# Reading a minibinder's interface with alpha-galactosidase

The starting design is a 65-residue minibinder that lays its first strand alongside a strand of its target, an alpha-galactosidase sequence from Ecdysozoa. All structures and binding effects here are computed, not measured.

Target: MDCVKYPRSCINENLYMEMADALVQGGYREAGYTNVHVDDCWMGRERDRASGRLVADPIRFPSGMRNLARYMHARGLKFGIYEDYGTKTCAGFPGSYGYLKVDADTFAEWEVDYLKLDGCNIDTDLMPKG

Starting binder: SPPNYRIPMRLIFEFKDEDGNDVTLKAEKMYMIPDEEEMTGTATDQDGDEWDVTVSNYLVTVEKQ

Predicted starting complex, target first:
Amino acid sequence: MDCVKYPRSCINENLYMEMADALVQGGYREAGYTNVHVDDCWMGRERDRASGRLVADPIRFPSGMRNLARYMHARGLKFGIYEDYGTKTCAGFPGSYGYLKVDADTFAEWEVDYLKLDGCNIDTDLMPKG
Amino acid sequence: SPPNYRIPMRLIFEFKDEDGNDVTLKAEKMYMIPDEEEMTGTATDQDGDEWDVTVSNYLVTVEKQ
Repeated sequence: MDCVKYPRSCINENLYMEMADALVQGGYREAGYTNVHVDDCWMGRERDRASGRLVADPIRFPSGMRNLARYMHARGLKFGIYEDYGTKTCAGFPGSYGYLKVDADTFAEWEVDYLKLDGCNIDTDLMPKG
Repeated sequence: SPPNYRIPMRLIFEFKDEDGNDVTLKAEKMYMIPDEEEMTGTATDQDGDEWDVTVSNYLVTVEKQ
């Protein structure tokens, strides 16, 4: 789904909260399915100008990512987030180039349990060396 | 200079190897090197093999140990 063109049809915080509730109520958490991961397109189009920090899309994630992580933790679940190490994500949102420390610190403050780093808009693929 | 520190979350990297097979690296011991704007550490693939990982501007370098 193209979240830039179709933001109302894209992921949002309610989708992930419903997934968390289903994992618990459906017995999946007890069976070992304990991770909820937010993929690309969670970000707003621009970083906060004052801090340089990533911000969640205010329409799709109005409560912010820390609140979403805490929602997962209150249910015994782990919370994962997506970012790109280049200048832009696959969907064209801000990447971590030049902001690796800022972003790592931001995700730690948000209590994120794991981070998937992608390289979609960088021409250099991951390569074995040696 | 600010000190290096361990990143307090797991990092996950997914890519295709030279044969086109999917590789997933899970890195529990990654460190931020603030002076270099770089993260470095080790990760384990889905077969239990260890890899060295460095994330820097525009480049993620992985090397199977």

Below, residues numbered up to 65 are the binder's, and higher numbers are the target's. R10 and I12 make backbone hydrogen bonds to target D113, L115 and L117. On one flank, Y5, P8 and M9 meet the helix running through K101 and A108. On the other, later strands and loops reach Y85, Y97 and L126. Each design modifies the current lead, initially this starting binder.

## Strand 1 and nearby loops

Problem: L11 touches target L117, E14 forms a salt bridge with K116, and V62 contacts L126 and M127. Sort L11A + E14K + V62I by prediction: stronger binder, weaker binder, or no change.

Solution: Much weaker, with no reliable placement on the target. Lysine facing K116 may turn attraction into repulsion, though the three changes cannot be separated.

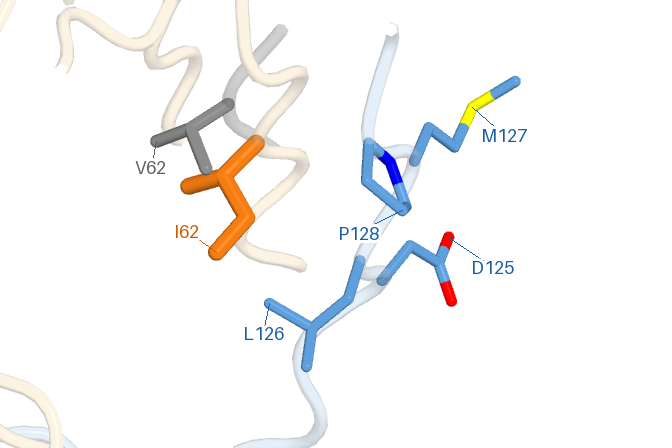
V62I beside target L126 and M127, with the old side chain gray, the new one orange and target residues blue. Throughout, dashed lines are the polar contacts of just the one model drawn; some don't hold up in repeat predictions, and the text doesn't count them.

Problem: F13 rests on L117, and E14 pairs with K116. How does predicted binding shift, if at all, with F13I + E14D?

Solution: It hardly shifts, so the lead stays. I13 only grazes L117, while D14 keeps the salt bridge, suggesting that a shorter acid suffices.

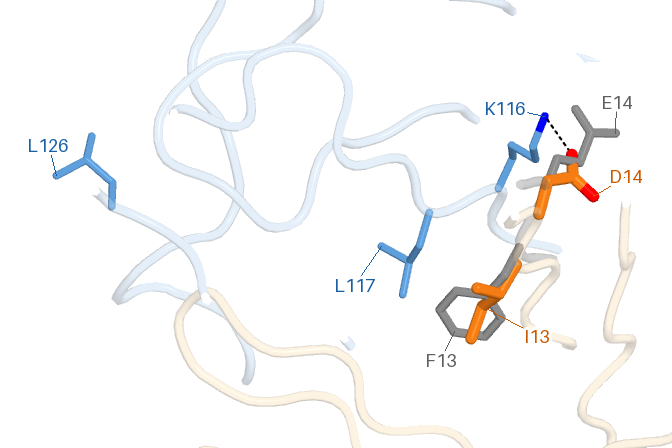
F13I and E14D with target K116, L117 and L126.

Problem: F15 leans on L126, and P34 on K101. Is predicted binding lost with F15L + P34R?

Solution: Yes, it declines. L15 meets T124 instead, and R34 finds no stable partner. Losing the ring's hydrophobic cover or placing arginine near K101 could be responsible.

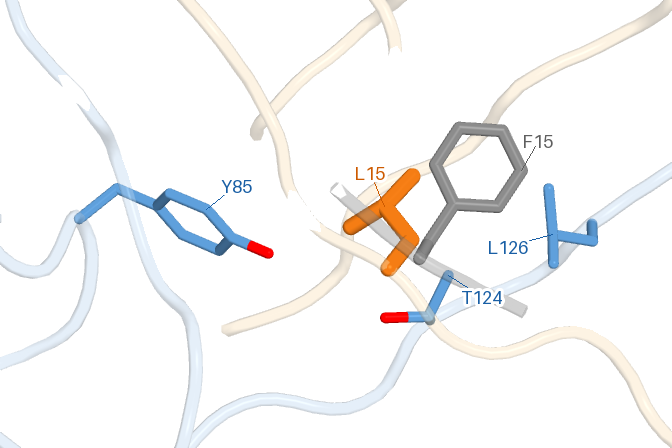
F15L with target Y85, T124 and L126.

Problem: Loop residue R6 has no lasting target contact. Identify the predicted impact of R6P.

Solution: Binding strength decreases. Proline has no stable partner either, so the contacts leave this unexplained.

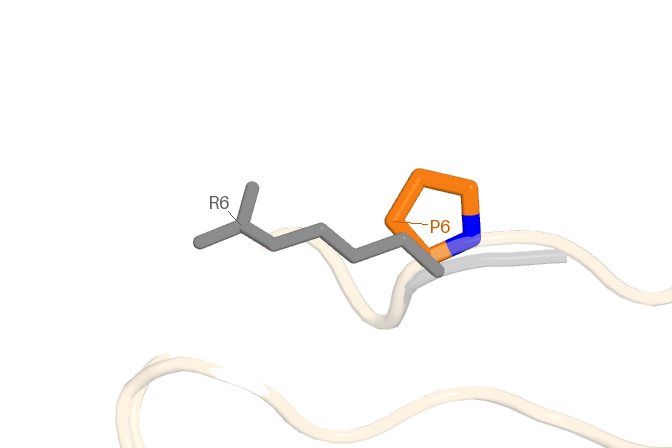
R6P, with no target residue close enough to draw.

## Both flanks of the paired strands

Problem: M32 lies against L100 and K101, and V60 against Y85. Is M32E + V60I predicted to be stronger, weaker, or unchanged?

Solution: Much weaker. E32 gains a salt bridge to K101 but leaves L100, while I60 stays on Y85. The binder shifts, and Y5 loses K101 and D105. The new charge pair apparently cannot offset that rearrangement.

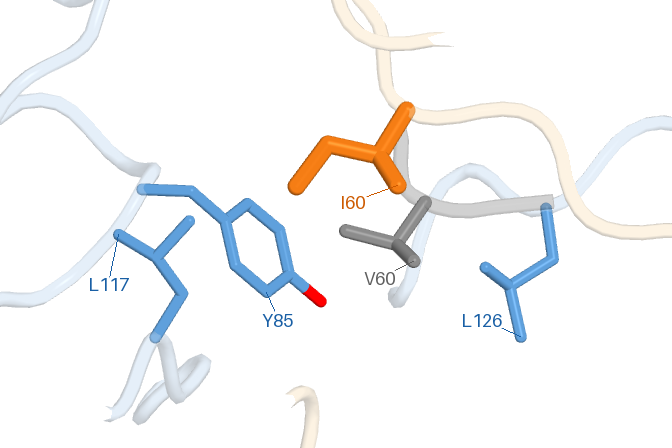
V60I with target Y85, L117 and L126.

Problem: M9 nestles among F107, A108, V112 and L115. E37 hydrogen-bonds to the Y99–K101 backbone, and E38 brushes L100. Which way does modelled binding move with M9E + E37D + E38L?

Solution: Sharply downward, leaving no convincing pose. One likely cost is putting a charge into M9's hydrophobic pocket.

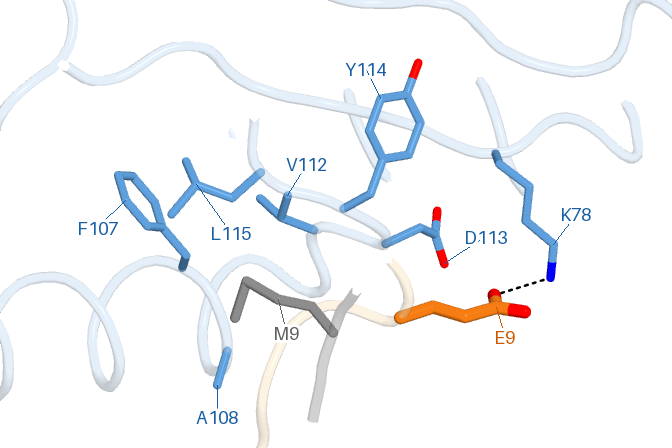
M9E with target F107, A108, V112 and L115.

Problem: R10 bonds through its backbone to D113 and L115 and touches Y114, while N57 touches Y97. Does R10E + N57D cost predicted binding?

Solution: No, it is preserved, and the lead stays. Both positions keep their contacts. Backbone pairing probably explains why position 10 tolerates a charge reversal.

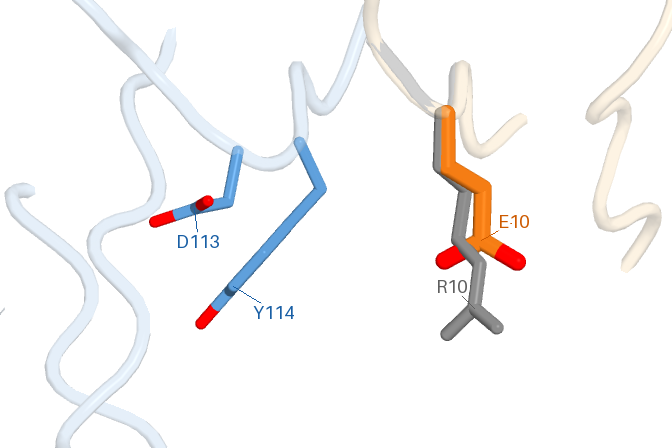
R10E with target D113 and Y114.

Problem: L59 only skims Y85. Identify the predicted effect of L59G.

Solution: Binding strength increases, and this becomes the current lead. G59 still skims Y85, and neighboring Y58 loses contact with Y97 and I122. Glycine may relax the backbone, but the contacts do not explain the gain.

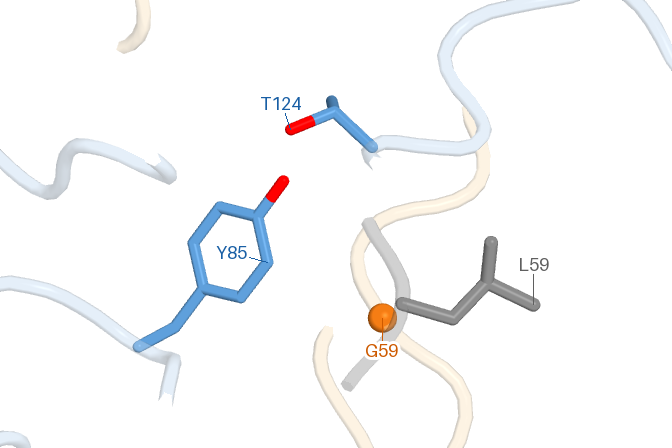
L59G with target Y85 and T124.

Problem: E18 has no regular partner, while E37 touches L100 and hydrogen-bonds to the L100 and K101 backbone. Sort E18D + E37D as predicted stronger, weaker, or unchanged.

Solution: Essentially unchanged, so the lead stays. D18 remains unengaged, and D37 keeps those contacts and adds Y99's backbone. Either acid seems able to accept hydrogen bonds at this helix's start.

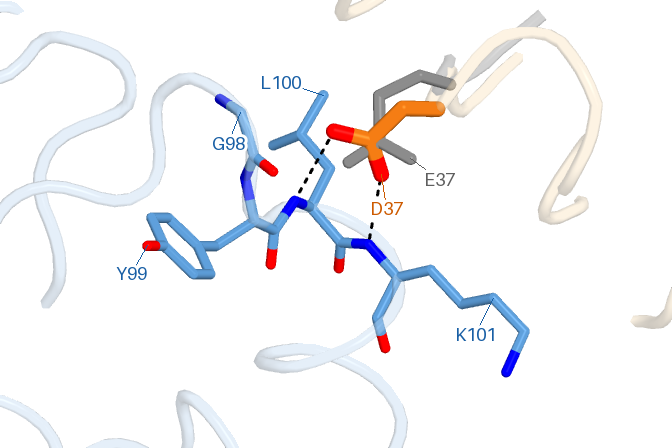
E37D with target Y99, L100 and K101.

Problem: M9 contacts F107, A108, V112, D113 and L115, while E63 now has no stable contact. How does computed binding shift with M9G + E63L?

Solution: It falls steeply, and no dependable pose emerges. Glycine would leave the pocket empty, the likelier cause, although E63L is not tested alone.

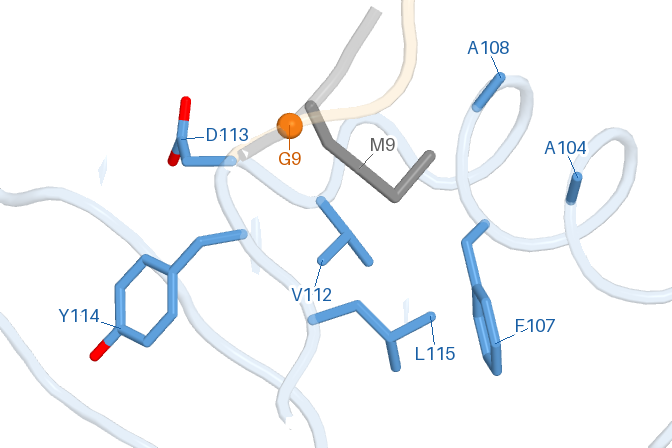
M9G with target F107, A108, V112 and L115.

Problem: M9 occupies that pocket, V55 touches L100 and L117, and V62 grazes P128 and K129. Is predicted binding lost with M9R + V55Y + V62I?

Solution: Yes, heavily, and the placement becomes uncertain. Arginine brings charge to a greasy site, and tyrosine may crowd the two leucines. Every design replacing M9 fares badly, though each carries other changes.

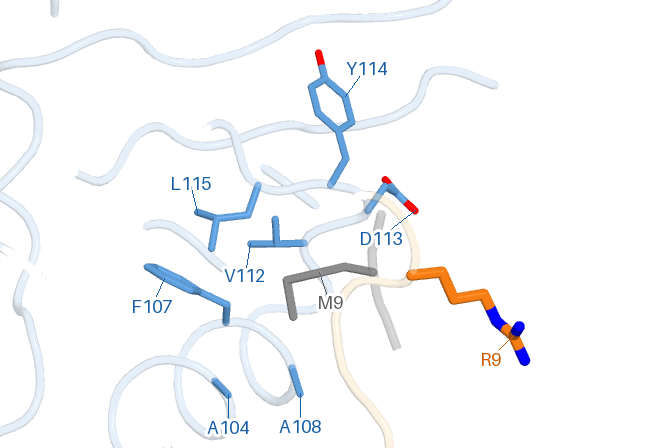
M9R with target F107, A108, V112 and L115.

## Around Y97–K101 and the target strand

Problem: F13 sits on L117, S56 brushes L100, and T61 has no steady partner. Identify the predicted impact of F13L + S56T + T61V.

Solution: Binding strength increases, and all three changes enter the current lead. Their own contacts stay much the same. Elsewhere, N57 gains a backbone hydrogen bond with G98 and M39 reaches L100, while M32 leaves L100 and P34 loosens from K101. Threonine and valine favor strands and may help the sheet settle, but no single change can be credited.

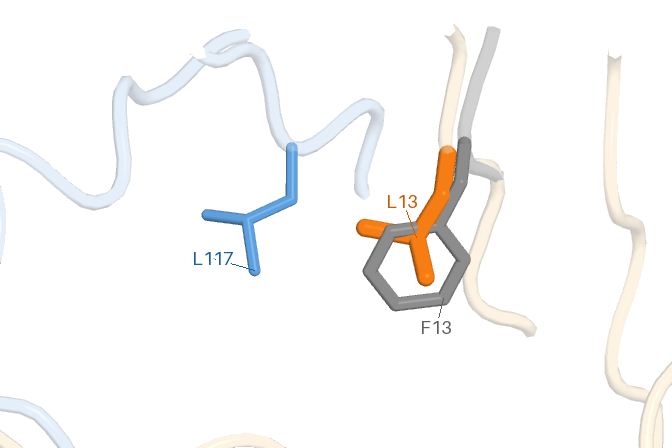
F13L with target L117.

Problem: R6 still has no lasting contact. On this lead, is R6P predicted to be stronger, weaker, or unchanged?

Solution: About the same, and it is not kept. P6 remains unengaged, while E14 gains a backbone bond to L117 but nears the like-charged D118. Proline's earlier cost may depend on the surrounding sequence.

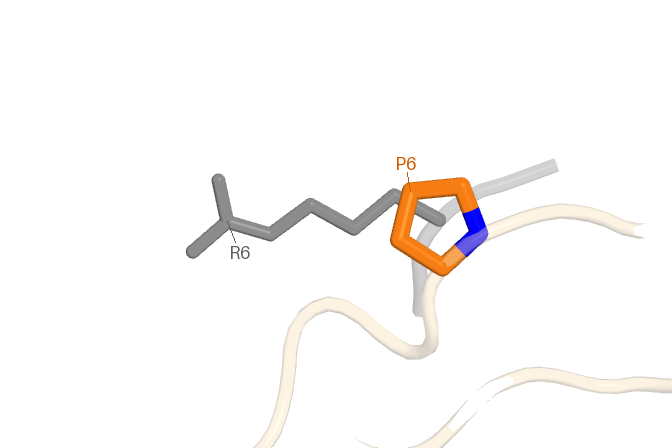
R6P, with no target residue within drawing range.

Problem: R10 pairs with the target strand, E14 forms its salt bridge to K116, and T56 grazes L100. Where does predicted binding go with R10E + E14F + T56S?

Solution: Downward. E10 keeps the backbone bonds and S56 still grazes L100, but F14 touches K116 without a charge pair. Since R10E was tolerated earlier, the missing salt bridge is a plausible cause, though T56S may contribute.

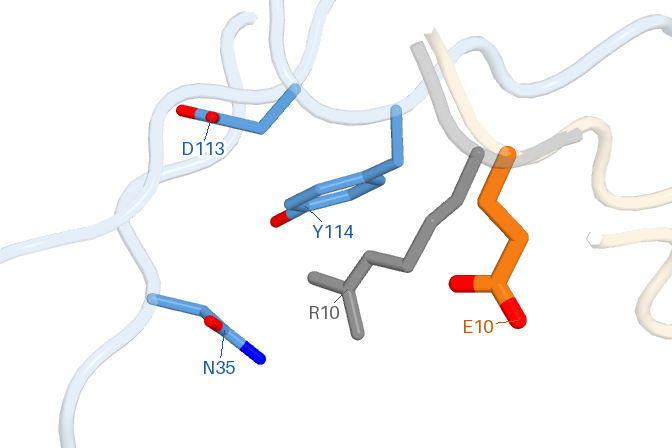
R10E with target N35, D113 and Y114.

Problem: I12 touches Y114 and pairs with L115 and L117. N57 hydrogen-bonds to the G98–L100 backbone. Does I12Y + N57Y cost modelled binding?

Solution: Yes, a great deal. Y12 keeps the strand pairing and touches K116 instead of Y114. Y57 rests on Y97 without asparagine's hydrogen bonds, suggesting that this loop needs a small polar partner.

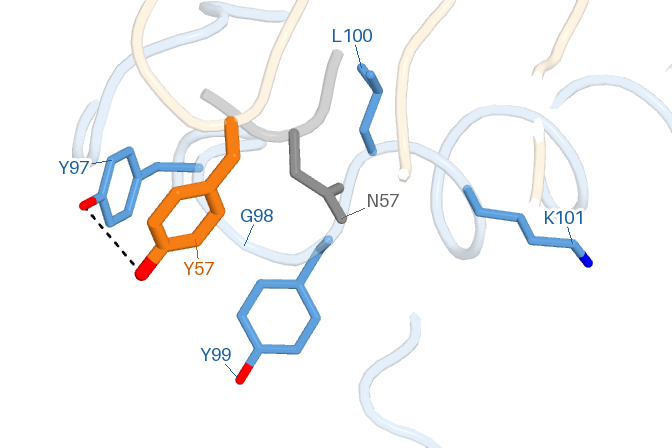
N57Y with target Y97, G98, Y99 and L100.

Problem: In the current lead, Y58 again lies against Y97. Identify the predicted effect of Y58E.

Solution: Binding strength decreases. E58 only brushes Y97 and I122, probably because a charged side chain replaces the aromatic surface poorly.

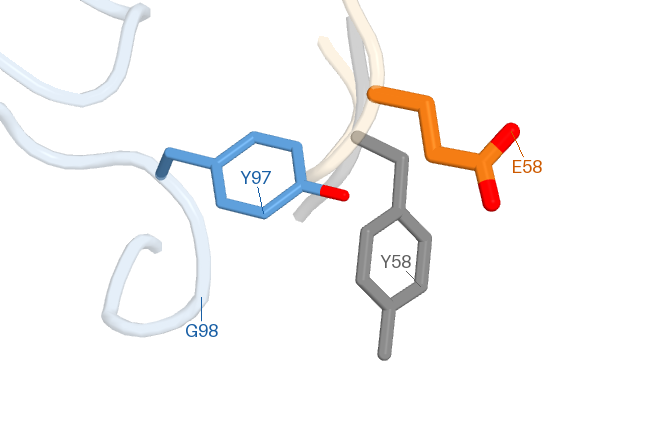
Y58E with target Y97 and G98.

Problem: P34 grazes K101, E37 rests against it, and V60 touches Y85. Sort P34V + E37R + V60M as predicted stronger, weaker, or unchanged.

Solution: Much weaker, with a shifted pose. V34 has no stable contact, R37 merely skims L100, and M60 moves to D123–D125. Arginine plausibly suits neither K101 nor the backbone NH groups at the helix's start, and methionine may fit poorly against Y85.

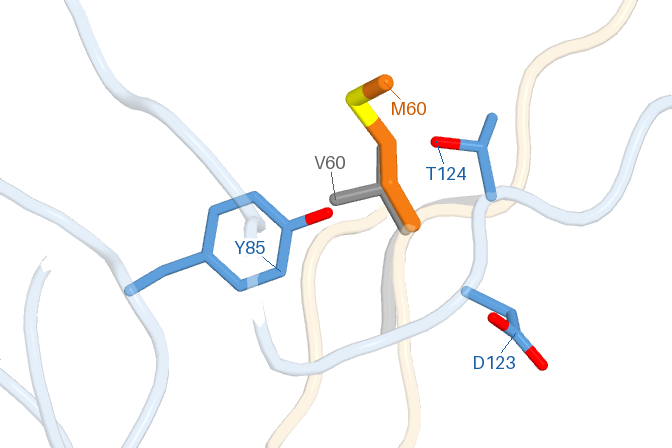
V60M with target Y85, D123 and T124, the old binder overlaid on the new pose.

## Strand 1 and the N-terminal loop

Problem: L11 contacts L115 and L117, while I12 pairs with their backbones and touches Y114. How does predicted binding shift with L11V + I12Y?

Solution: Upward, making this the current lead. V11 touches both leucines only lightly, Y12 keeps the pairing and Y114, and E14 adds a backbone bond to L117. Smaller valine may let the strands settle together. Tyrosine is evidently acceptable at 12, which points toward N57Y in the earlier loss.

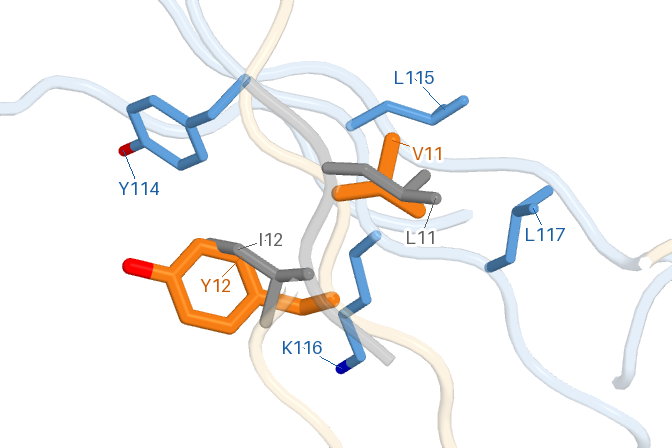
L11V and I12Y with target Y114, L115, K116 and L117.

Problem: Y5 lies on K101 and hydrogen-bonds to D105, while K16 has no regular partner. Is predicted binding lost with Y5F + K16I?

Solution: Yes, it drops sharply. Neither new residue holds a contact, P8 leaves A108, and R10 loses its backbone bond to D113. Tyrosine's hydroxyl probably secures this loop, although K16I may share the blame.

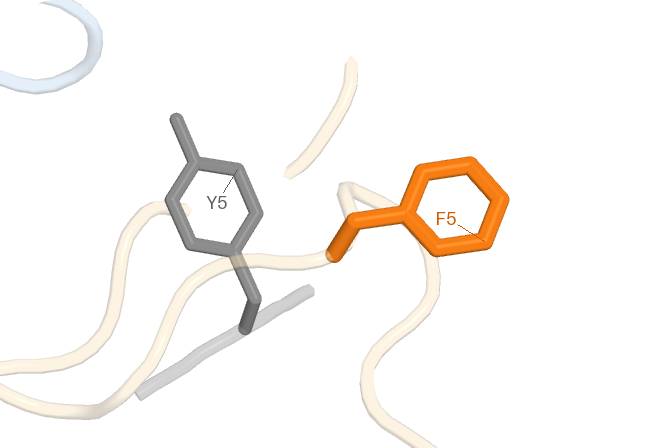
Y5F, the old binder overlaid on the new pose, with no target residue close enough to draw.

## What this target wants

The best design carries L11V + I12Y + F13L + S56T + L59G + T61V. It is predicted to bind far better than the start, with a confidently modelled interface.

Final binder: SPPNYRIPMRVYLEFKDEDGNDVTLKAEKMYMIPDEEEMTGTATDQDGDEWDVTVTNYGVVVEKQ

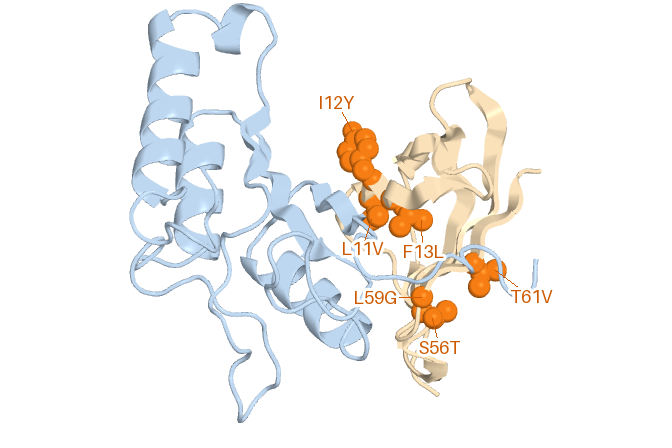
The final complex, with the target pale blue, the binder pale orange and side chains that differ from the start as orange spheres.

The predictions favor a binder strand paired with target D113–L117 through positions 10, 12 and 14. Position 10 accepts either charge, 11 suits valine alongside tyrosine at 12, and 14 prefers an acid facing K116. On the helix side, they favor tyrosine at 5 for D105, hydrophobic methionine at 9 for F107 and V112, and an acid at 37 near K101.

Elsewhere, they favor a small polar residue at 57, aromatics at 15 and 58 for L126 and Y97, valines at 55 and 60, and glycine at 59. They disfavor charge or glycine at 9, positive charge at 14 or 37, and bulk at 55, 57 or 60. Most of these preferences are inferred from combined changes, and only those at 58 and 59 rest on single substitutions.